# Substitutions in a nanobody designed against a PPM-type phosphatase

The target was a PPM-type phosphatase domain-containing protein from Acidobacteriota, possibly a single domain of the full protein. Its binding site spanned helices, strands and loops, combining many acidic side chains with hydrophobic patches.

Target sequence: MSSVVVNVDWNAVAKVREYELVEARNLQLAMVPAEPLRSHGVEVAKSFLPAAEVGGDFLDYFLLSDDKVGLYVGDVTGKGLPAALYASLVLGTLRGIHKTGMPPSEALELLNNRLRVRAIQARYCAVQYAVFDPATQALCYANAGLPGPLHISARGCCELLEGGMPSGMFDSVRYALQTVQLHPGDAVLFFTDGLIEARNAQEEEFGIEQLQEICAQNHTAAAEALVARISAAVDRFVGGTPQYDDMASAVLKLDHHGR

Starting binder, a 125-residue nanobody (VHH): EVQLLESGGGEVQPGGSLRLSCAASGFPLYLRLVSWYRQAPGKQREWVSTIIKGGGALYAESVKGRFTISRDNAKNTLYLQMSSLRAEDTAVYYCAKAIHKRISDFSNPANYRYWGQGTLVTVKP

Co-folded model of the target and the binder:
């Protein structure tokens, strides 16, 4: 029952931990698509920037049946390795759910119920799940606690509905299914809070207004170019300060020749 | 620059009502985690209520059923409607903006970075 003080080579312990964190980072990055998705006139591209080796943000996009395109973007409580573990649980659960083809609102309701079965104290997530149908050009989505996506068109950039409560926090949460009609040339930006909460040396946040301005000014850009321009603008704004929080975003762009 | 400015405090008889306001500037309130706290004389700051993005509300056990948190996005203002006030509700009331977008313990003041100056509520004996 007495504690034993051992002589620990802290340099060796630090090296082992460093190697484990590098492996964890590589594993987390492997869970995120490496390349943009391009299918039937739609492009999806991402920016995924953990603040440390690993983070609590998650993101995926994929093809579904009937050429539909699905994507989700989200984050979890906390930072670092504990958050990354919970994010992996959420991501794995979502991957099982989206295979059934259910609407986004039902998918997030099921996610909530599954996270509540073995609720982990003080852990919950925020997530958006969207499905785009190229045949109708309609985007359906549900939002569990993230900022509203941005609809980007030649008319400008507007916030879509911010949505419901986070998932995993309360029993029996319901989510509204939102539908947005897209037209050729339109894009939708999905993002986690860390993007708008990025800080400069004066501790000012990047903010939703600057994000909307960049999106409006770049409404003709392809998805990959748009995520890159957003990332570059945030990088210029922060000016070398350490990254405050994880950042994840995805752009779904309907080509000008979309069908 | 983040600023939080509380108002609406005052003296009230037991059983009375007050509505507190917290005007936020430098950030859009609907995108952030902001809570109400209070500090009674000689006591530590105590969590009162939080409104979560998406509109869910959480309350300390001592105020459930008597206090209601809400926000007005157009005015960028958080409210605390207090009713059935008791002597033990006498405190300086603060609003506070969280350090992180998702915190696990709303009742821990260390999770909040920016605090208002406070507004005094006195419930007369």
């Amino acid at each position: 029952m007495s504690s034993v003080v051992v002589n620990v080579d802290w340099n060796a312990v630090a090296k082992v931990r460093e190697y484990e964190l590098v492996e964890a980072r590589n594993l987390q990055l492997a869970m995120v698509p490496a390349e943009p998705l391009r299918s039937h006139g739609v492009e999806v591209a991402k920016s995924f920037l953990p603040a440390a080796e690993v983070g609590g943000d998650f993101l995926d996009y994929f093809l579904l049946s009937d050429d539909k395109v699905g994507l989700y973007v989200g984050d979890v409580t906390g930072k670092g390795l504990p958050a990354a573990l919970y994010a992996s649980l959420v991501l794995g659960t979502l991957r099982g759910i989206h295979k059934t083809g259910m609407p986004p609102s039902e998918a997030l309701e099921l996610l909530n119920n599954r996270l509540r079965v073995r609720a982990i104290q003080a852990r919950y997530c925020a997530v958006q799940y969207a499905v785009f149908d190229p045949a109708t050009q309609a985007l359906c989505y549900a939002n569990a606690g993230l900022p509203g996506p941005l609809h980007i068109s030649a008319r400008g950039c507007c916030e879509l509905l911010e949505g419901g409560m986070p998932s995993g926090m309360f029993d029996s949460v319901r989510y509204a299914l939102q539908t947005v009609q897209l037209h050729p040339g339109d894009a939708v930006l999905f993002f986690t809070d860390g993007l708008i909460e990025a800080r400069n040396a004066q501790e000012e946040e990047f903010g939703i207004e600057q994000l909307q301005e960049i999106c409006a000014q770049n409404h003709t850009a392809a998805a990959e170019a748009l995520v890159a321009r957003i990332s570059a603008a945030v990088d210029r704004f922060v000016g070398g300060t350490p990254q405050y929080d994880d950042m994840a975003s995805a752009v779904l762009k309907l080509d000008h020749h979309g069908r | 620059e983040v600023q939080l400015l509380e108002s609406g405090g005052g003296e009230v008889q037991p059983g009375g009502s007050l509505r507190l306001s917290c005007a936020a500037s430098g950030f859009p309130l609907y995108l952030r985690l902001v809570s109400w706290y209070r500090q009674a004389p000689g006591k530590q700051r105590e969590w009162v209520s939080t409104i979560i993005k998406g509109g869910g509300a959480l309350y300390a056990e001592s105020v459930k059923g008597r206090f209601t948190i809400s926000r007005d996005n157009a005015k960028n203002t958080l409210y605390l409607q207090m009713s059935s006030l008791r002597a033990e509700d006498t405190a300086v009331y603060y609003c506070a903006k969280a350090i992180h977008k998702r915190i696990s313990d709303f009742s821990n003041p260390a999770n909040y970075r920016y605090w208002g100056q406070g507004t005094l509520v006195t419930v007369k004996p």

All structures and binding changes described here were predicted computationally, not observed experimentally. Residues are numbered sequentially along each chain rather than by an antibody scheme. Every substitution was made in the binder, and each design was built from and compared with the incumbent, the best design up to that point.

(1) Under p.Tyr30Asn + p.Gly54Glu, the interface was predicted to become much weaker. Tyr30 in CDR1 had hydrogen-bonded to target Glu159, while Gly54 in CDR2 had grazed target Glu162 to Met165. No reliable bound structure emerged. Losing the ring or adding a carboxylate near an acidic surface could each have contributed.

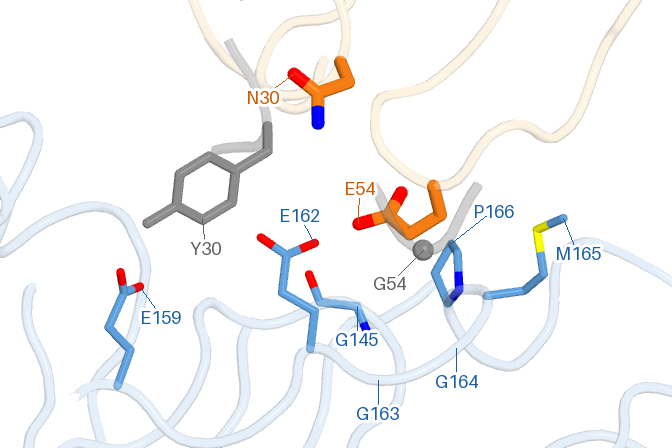
The p.Tyr30Asn + p.Gly54Glu sites, with old side chains in gray, new ones in orange and target residues, including Glu159, Glu162 and Met165, in blue. Dashes in these pictures mark polar contacts in a single prediction; only those that persist from model to model count as bonds in the text.

(2) Predicted affinity for the p.Tyr30Lys variant went down sharply. The tyrosine had rested against target Glu159 and Glu162, and the lysine variant could not be placed with confidence. Complementary charge apparently could not replace the phenol's packing and hydrogen bond.

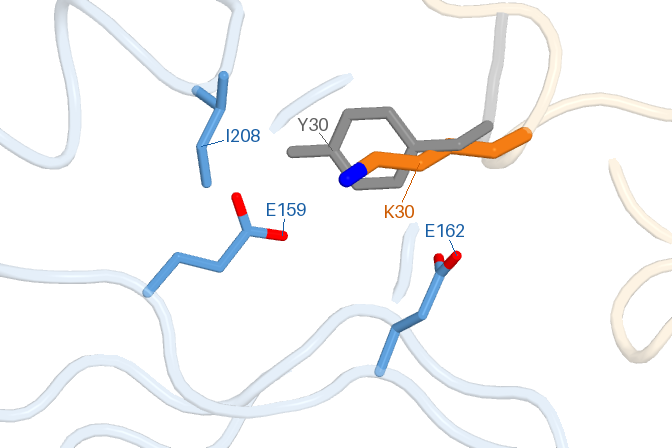
Substitution p.Tyr30Lys beside target Glu159, Glu162 and Ile208.

(3) The computed annotation for p.Arg32Gln was strongly affinity-reducing. Arg32 in CDR1 had formed salt bridges with target Glu197 and Glu205, which neutral glutamine cannot make. Without a dependable model of the variant complex, the cause remained uncertain.

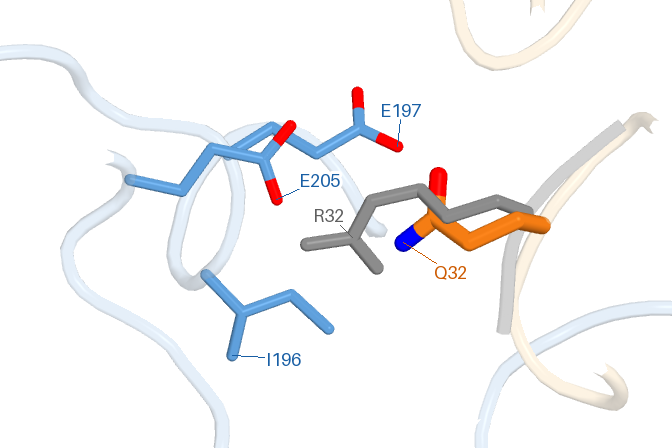
Substitution p.Arg32Gln beside target Ile196, Glu197 and Glu205.

(4) For p.Pro28Lys + p.His100Ser, the model expected binding to rise, and this design became the incumbent. Pro28 in CDR1 had only brushed target Ile208, whereas Lys28 formed a salt bridge with target Glu209. In CDR3, Ser100 packed against target Tyr244, which histidine had scarcely reached. Binder Arg102 also exchanged a salt bridge with target Asp193 for one with Asp57. Either substitution could have supplied the gain.

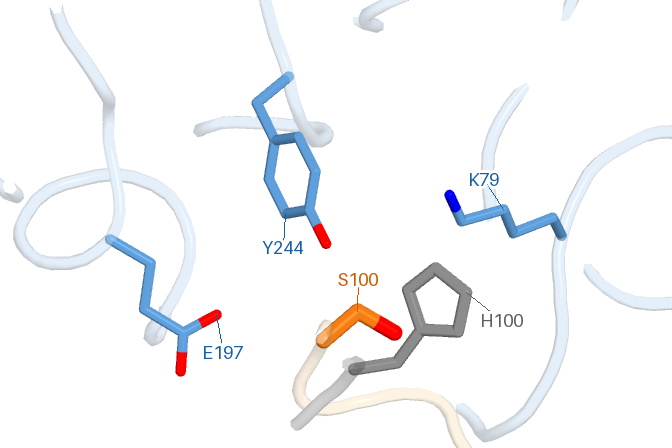
Substitution p.His100Ser beside target Lys79, Glu197 and Tyr244.

(5) In the p.Phe106Arg variant, the binder's modelled hold on the target was much weaker. Phe106 in CDR3 had lain against target Met169, and no convincing complex was obtained with arginine. A charged group probably suited this hydrophobic contact poorly.

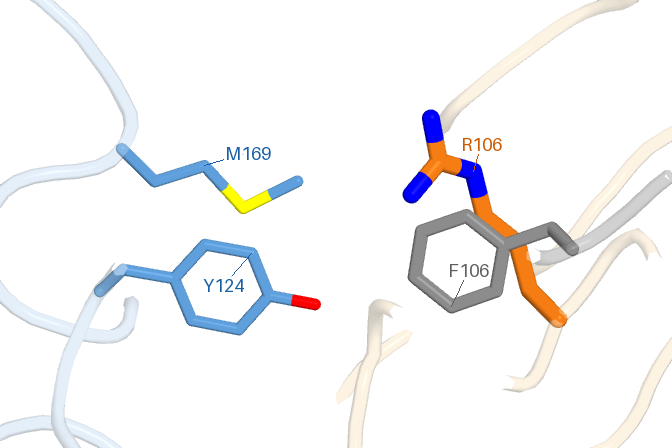
Substitution p.Phe106Arg beside target Tyr124 and Met169.

(6) Under p.Leu31Ile + p.Phe106Leu, the predicted interface became far weaker. Leu31 in CDR1 had nestled against target Pro147, Ile196 and Ile208, and Phe106 against target Met169. The variant's binding geometry was unresolved. Both replacements were hydrophobic, suggesting that shape mattered at one or both positions.

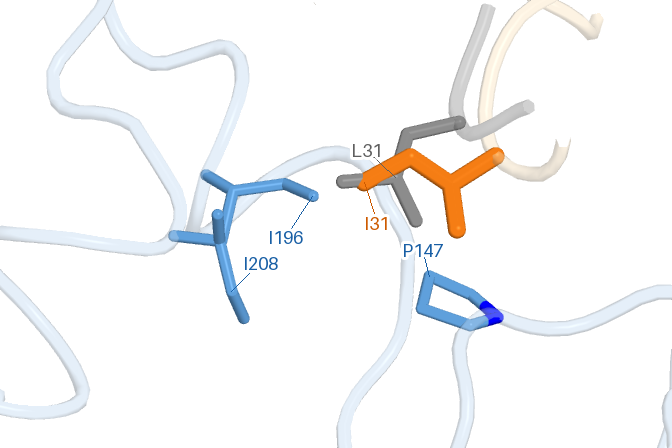
Substitution p.Leu31Ile beside target Pro147, Ile196 and Ile208.

(7) Predicted affinity for p.Tyr30Val + p.Leu31Trp went down. Val30 touched target Glu162 but offered no hydrogen bond to target Glu159. Trp31 kept leucine's hydrophobic partners and also reached Glu159, yet the extra packing apparently did not compensate.

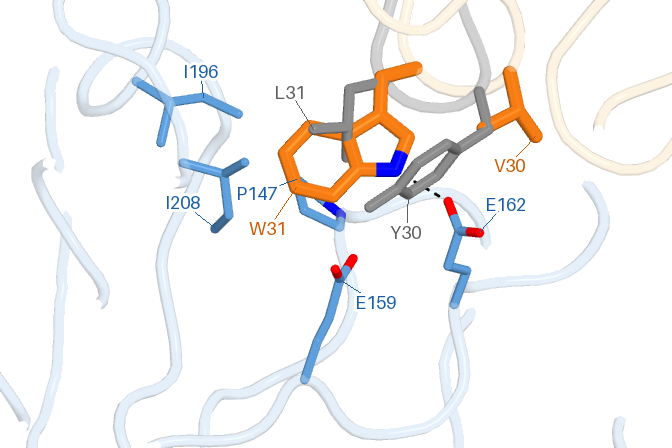
Substitutions p.Tyr30Val + p.Leu31Trp among target Pro147, Glu159, Glu162, Ile196 and Ile208.

(8) The model marked p.Arg32Ser + p.Ser100Gly as affinity-enhancing, and both were carried forward. Ser32 made no persistent contact, giving up arginine's packing and its salt bridge to target Glu205, while Gly100 only skimmed the target. Binder Lys53 gained a salt bridge to target Glu197, and binder Ile99 traded a backbone hydrogen bond to target Tyr244 for packing. Smaller residues may have let the loops resettle, although the contacts did not explain the contrast with Gln32 in design 3.

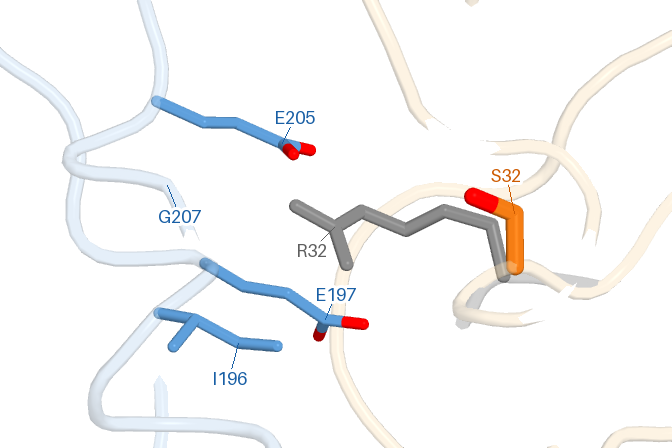
Substitution p.Arg32Ser beside target Ile196, Glu197 and Glu205.

(9) For p.Lys101Asn, binding was expected to rise, making this the incumbent. Lys101 in CDR3 had formed a salt bridge with target Asp75. Asn101 instead packed against target Asp193 and hydrogen-bonded to target Glu197 through both side chain and backbone. Binder Lys53 lost its bridge to Glu197, while binder Arg102 gained one to target Asp246. Well-placed neutral hydrogen bonds seemed to be worth more here than another positive charge.

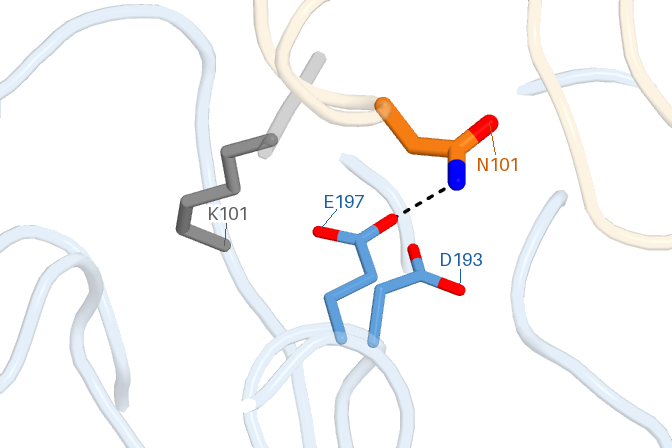
Substitution p.Lys101Asn beside target Asp193 and Glu197, with the previous binder superimposed on the new pose.

(10) In the p.Tyr114Asn variant, the predicted hold was essentially unchanged, and the incumbent was retained. Tyr114 in CDR3 had hydrogen-bonded to the backbone of target Glu203, whereas asparagine found no lasting partner. That bond probably contributed little.

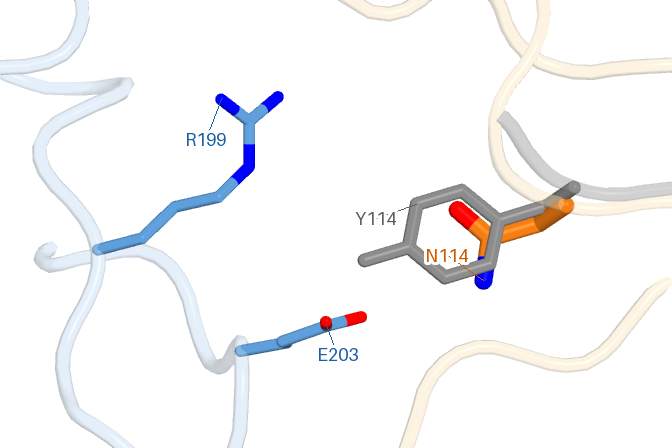
Substitution p.Tyr114Asn beside target Arg199 and Glu203.

(11) Under p.Tyr30Phe, the computed interface became much weaker. Phenylalanine still touched target Glu162 but lost both packing and hydrogen bonding with target Glu159. The backbone bond from binder Asn101 to target Glu197 also disappeared. Since only a hydroxyl had been removed, that group appeared to be an important anchor.

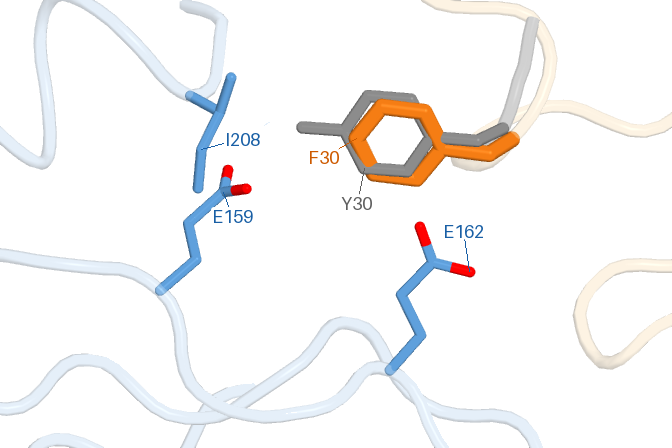
Substitution p.Tyr30Phe beside target Glu159, Glu162 and Ile208.

(12) Predicted affinity for p.Phe106Tyr stayed about the same, and the substitution was not kept. The ring remained against target Met169 and gained a hydrogen bond to target Tyr124. Meanwhile, binder Ile103 lost its backbone bond to Tyr124 and binder Ser104 left target Ala122, so the changes may have cancelled.

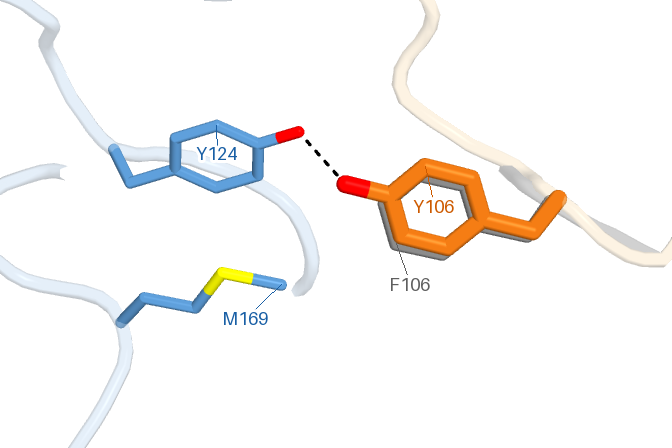
Substitution p.Phe106Tyr beside target Tyr124 and Met169.

(13) The prediction for p.Ile103Tyr + p.Phe106Met was strongly affinity-reducing. Tyr103 made only glancing contact and lacked isoleucine's backbone hydrogen bond to target Tyr124. Met106 packed against Tyr124 instead of target Met169, and binder Asn101 lost its hydrogen bonds to target Glu197. This suggested a wider disturbance of CDR3, attributable to either substitution or both.

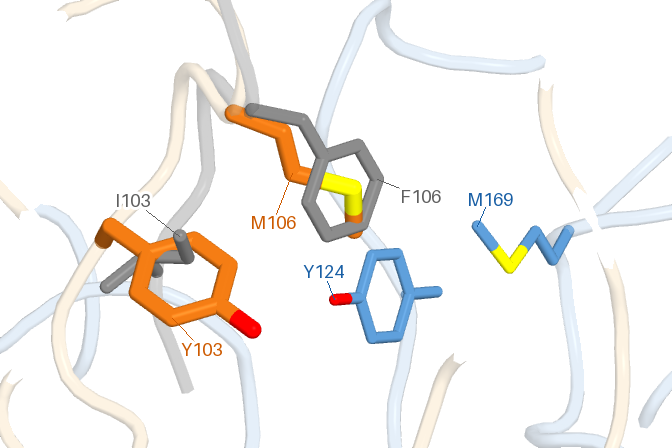
Substitutions p.Ile103Tyr + p.Phe106Met beside target Tyr124 and Met169.

(14) For p.Lys97Tyr + p.Arg102Tyr, the model expected binding to fall steeply. Lys97 had paired with target Glu205, despite lying near the like-charged target Arg199. Arg102 had bridged target Asp57, Asp75, Asp245 and Asp246. The variant gave no trustworthy binding arrangement, plausibly because tyrosines could not balance these acidic groups.

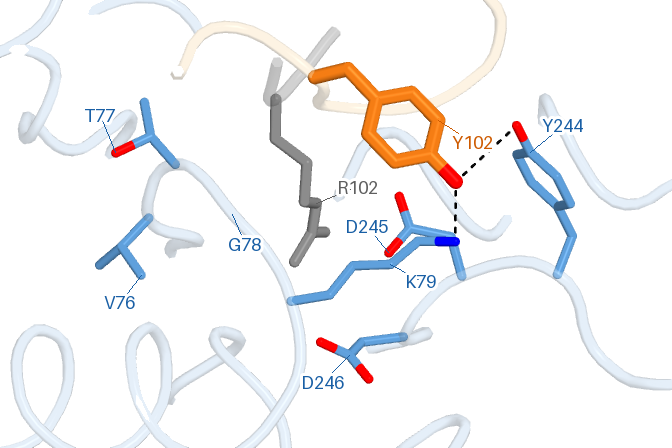
Substitution p.Arg102Tyr beside target Thr77, Gly78, Asp245 and Asp246.

(15) In the p.Leu31Phe + p.Gly56Ala variant, the modelled hold was far weaker. Phe31 retained leucine's partners and added target Glu159. Ala56 in CDR2 packed against target Met165 and Phe170, where glycine had hardly touched Met165. Binder Asn101 gained a hydrogen bond to target Asp193 but lost its backbone bond to target Glu197. Added bulk may have shifted the binder, though the contacts did not clearly account for so large a loss.

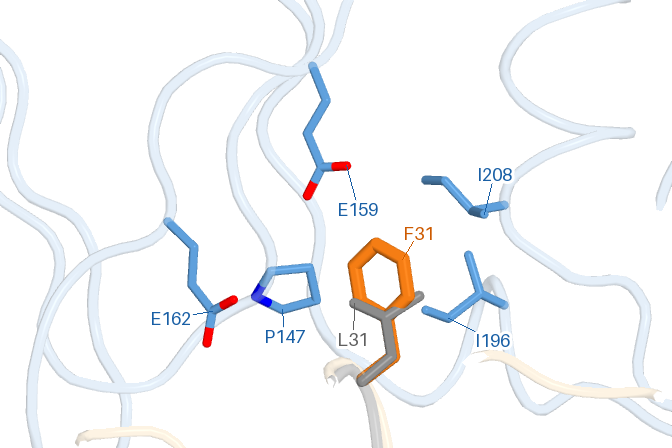
Substitution p.Leu31Phe beside target Pro147, Glu159, Ile196 and Ile208.

(16) Under p.Ile99Leu + p.Arg102Asn, the interface was predicted to weaken. Leu99 rested on target Tyr244 but lacked isoleucine's backbone hydrogen bond to target Arg199. Asn102 kept the backbone bond to target Gly78 and hydrogen-bonded to target Asp75, but arginine's salt bridges were gone. Lost charge pairing was a likely contributor, although it was not tested alone.

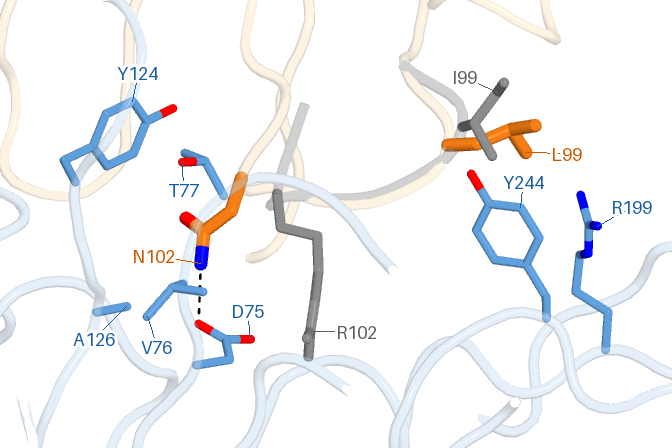
Substitutions p.Ile99Leu + p.Arg102Asn among target Asp75, Val76, Thr77, Arg199 and Tyr244.

(17) Predicted affinity for p.Leu31Ile + p.Gly54Trp dropped sharply. Ile31 contacted the same residues as leucine. Where glycine had made only light contact, Trp54 spread over target Gly145 and Leu161 to Gly164 and hydrogen-bonded to the backbone of target Leu146. These added contacts did not explain the loss, which might have reflected crowding or a need for glycine's backbone flexibility.

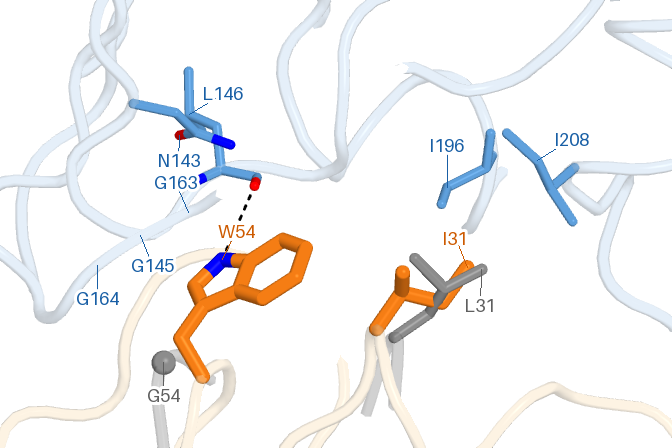
Substitutions p.Leu31Ile + p.Gly54Trp among target Gly145, Leu146, Gly163, Gly164, Ile196 and Ile208.

Design 9 was the best overall, carrying p.Pro28Lys + p.Arg32Ser + p.His100Gly + p.Lys101Asn relative to the start. Its predicted binding was far better than that of the starting nanobody, although its interface was modelled with only moderate confidence.

Final sequence: EVQLLESGGGEVQPGGSLRLSCAASGFKLYLSLVSWYRQAPGKQREWVSTIIKGGGALYAESVKGRFTISRDNAKNTLYLQMSSLRAEDTAVYYCAKAIGNRISDFSNPANYRYWGQGTLVTVKP

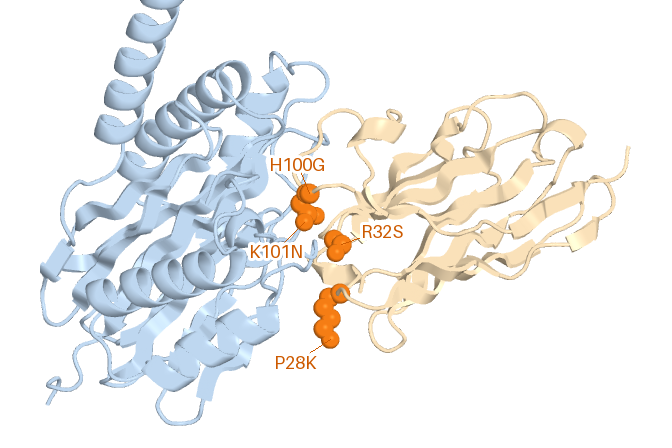
The final complex, with the target in pale blue, the binder in pale orange and side chains that differ from the start as orange spheres.

Overall, the predictions favored positive charge at particular places on this acidic target. Binder Arg102 engaged the target's aspartate cluster, while binder Lys28, Lys53, Lys97 and Arg113 paired with target Glu209, Asp193, Glu205 and Glu203, respectively, though their individual contributions were not isolated. At binder position 101, a neutral amide bonding to target Glu197 was preferred to lysine. Small residues at 32 and 100 were favored as a pair, whereas glutamine at 32 fared badly.

The predictions also favored a binder with tyrosine at 30, its hydroxyl reaching target Glu159, and leucine at 31 against target Pro147, Ile196 and Ile208. Phenylalanine or tyrosine suited position 106 beside target Met169, part of a hydrophobic patch also covered by binder Ile52 and Leu58. The clearest changes to avoid were replacing Tyr30 and putting arginine at 106. On the weaker evidence of paired substitutions, the predictions also disfavored reshaping Leu31, enlarging binder Gly54 or Gly56, and removing the charge of Arg102, even where the replacement made new contacts.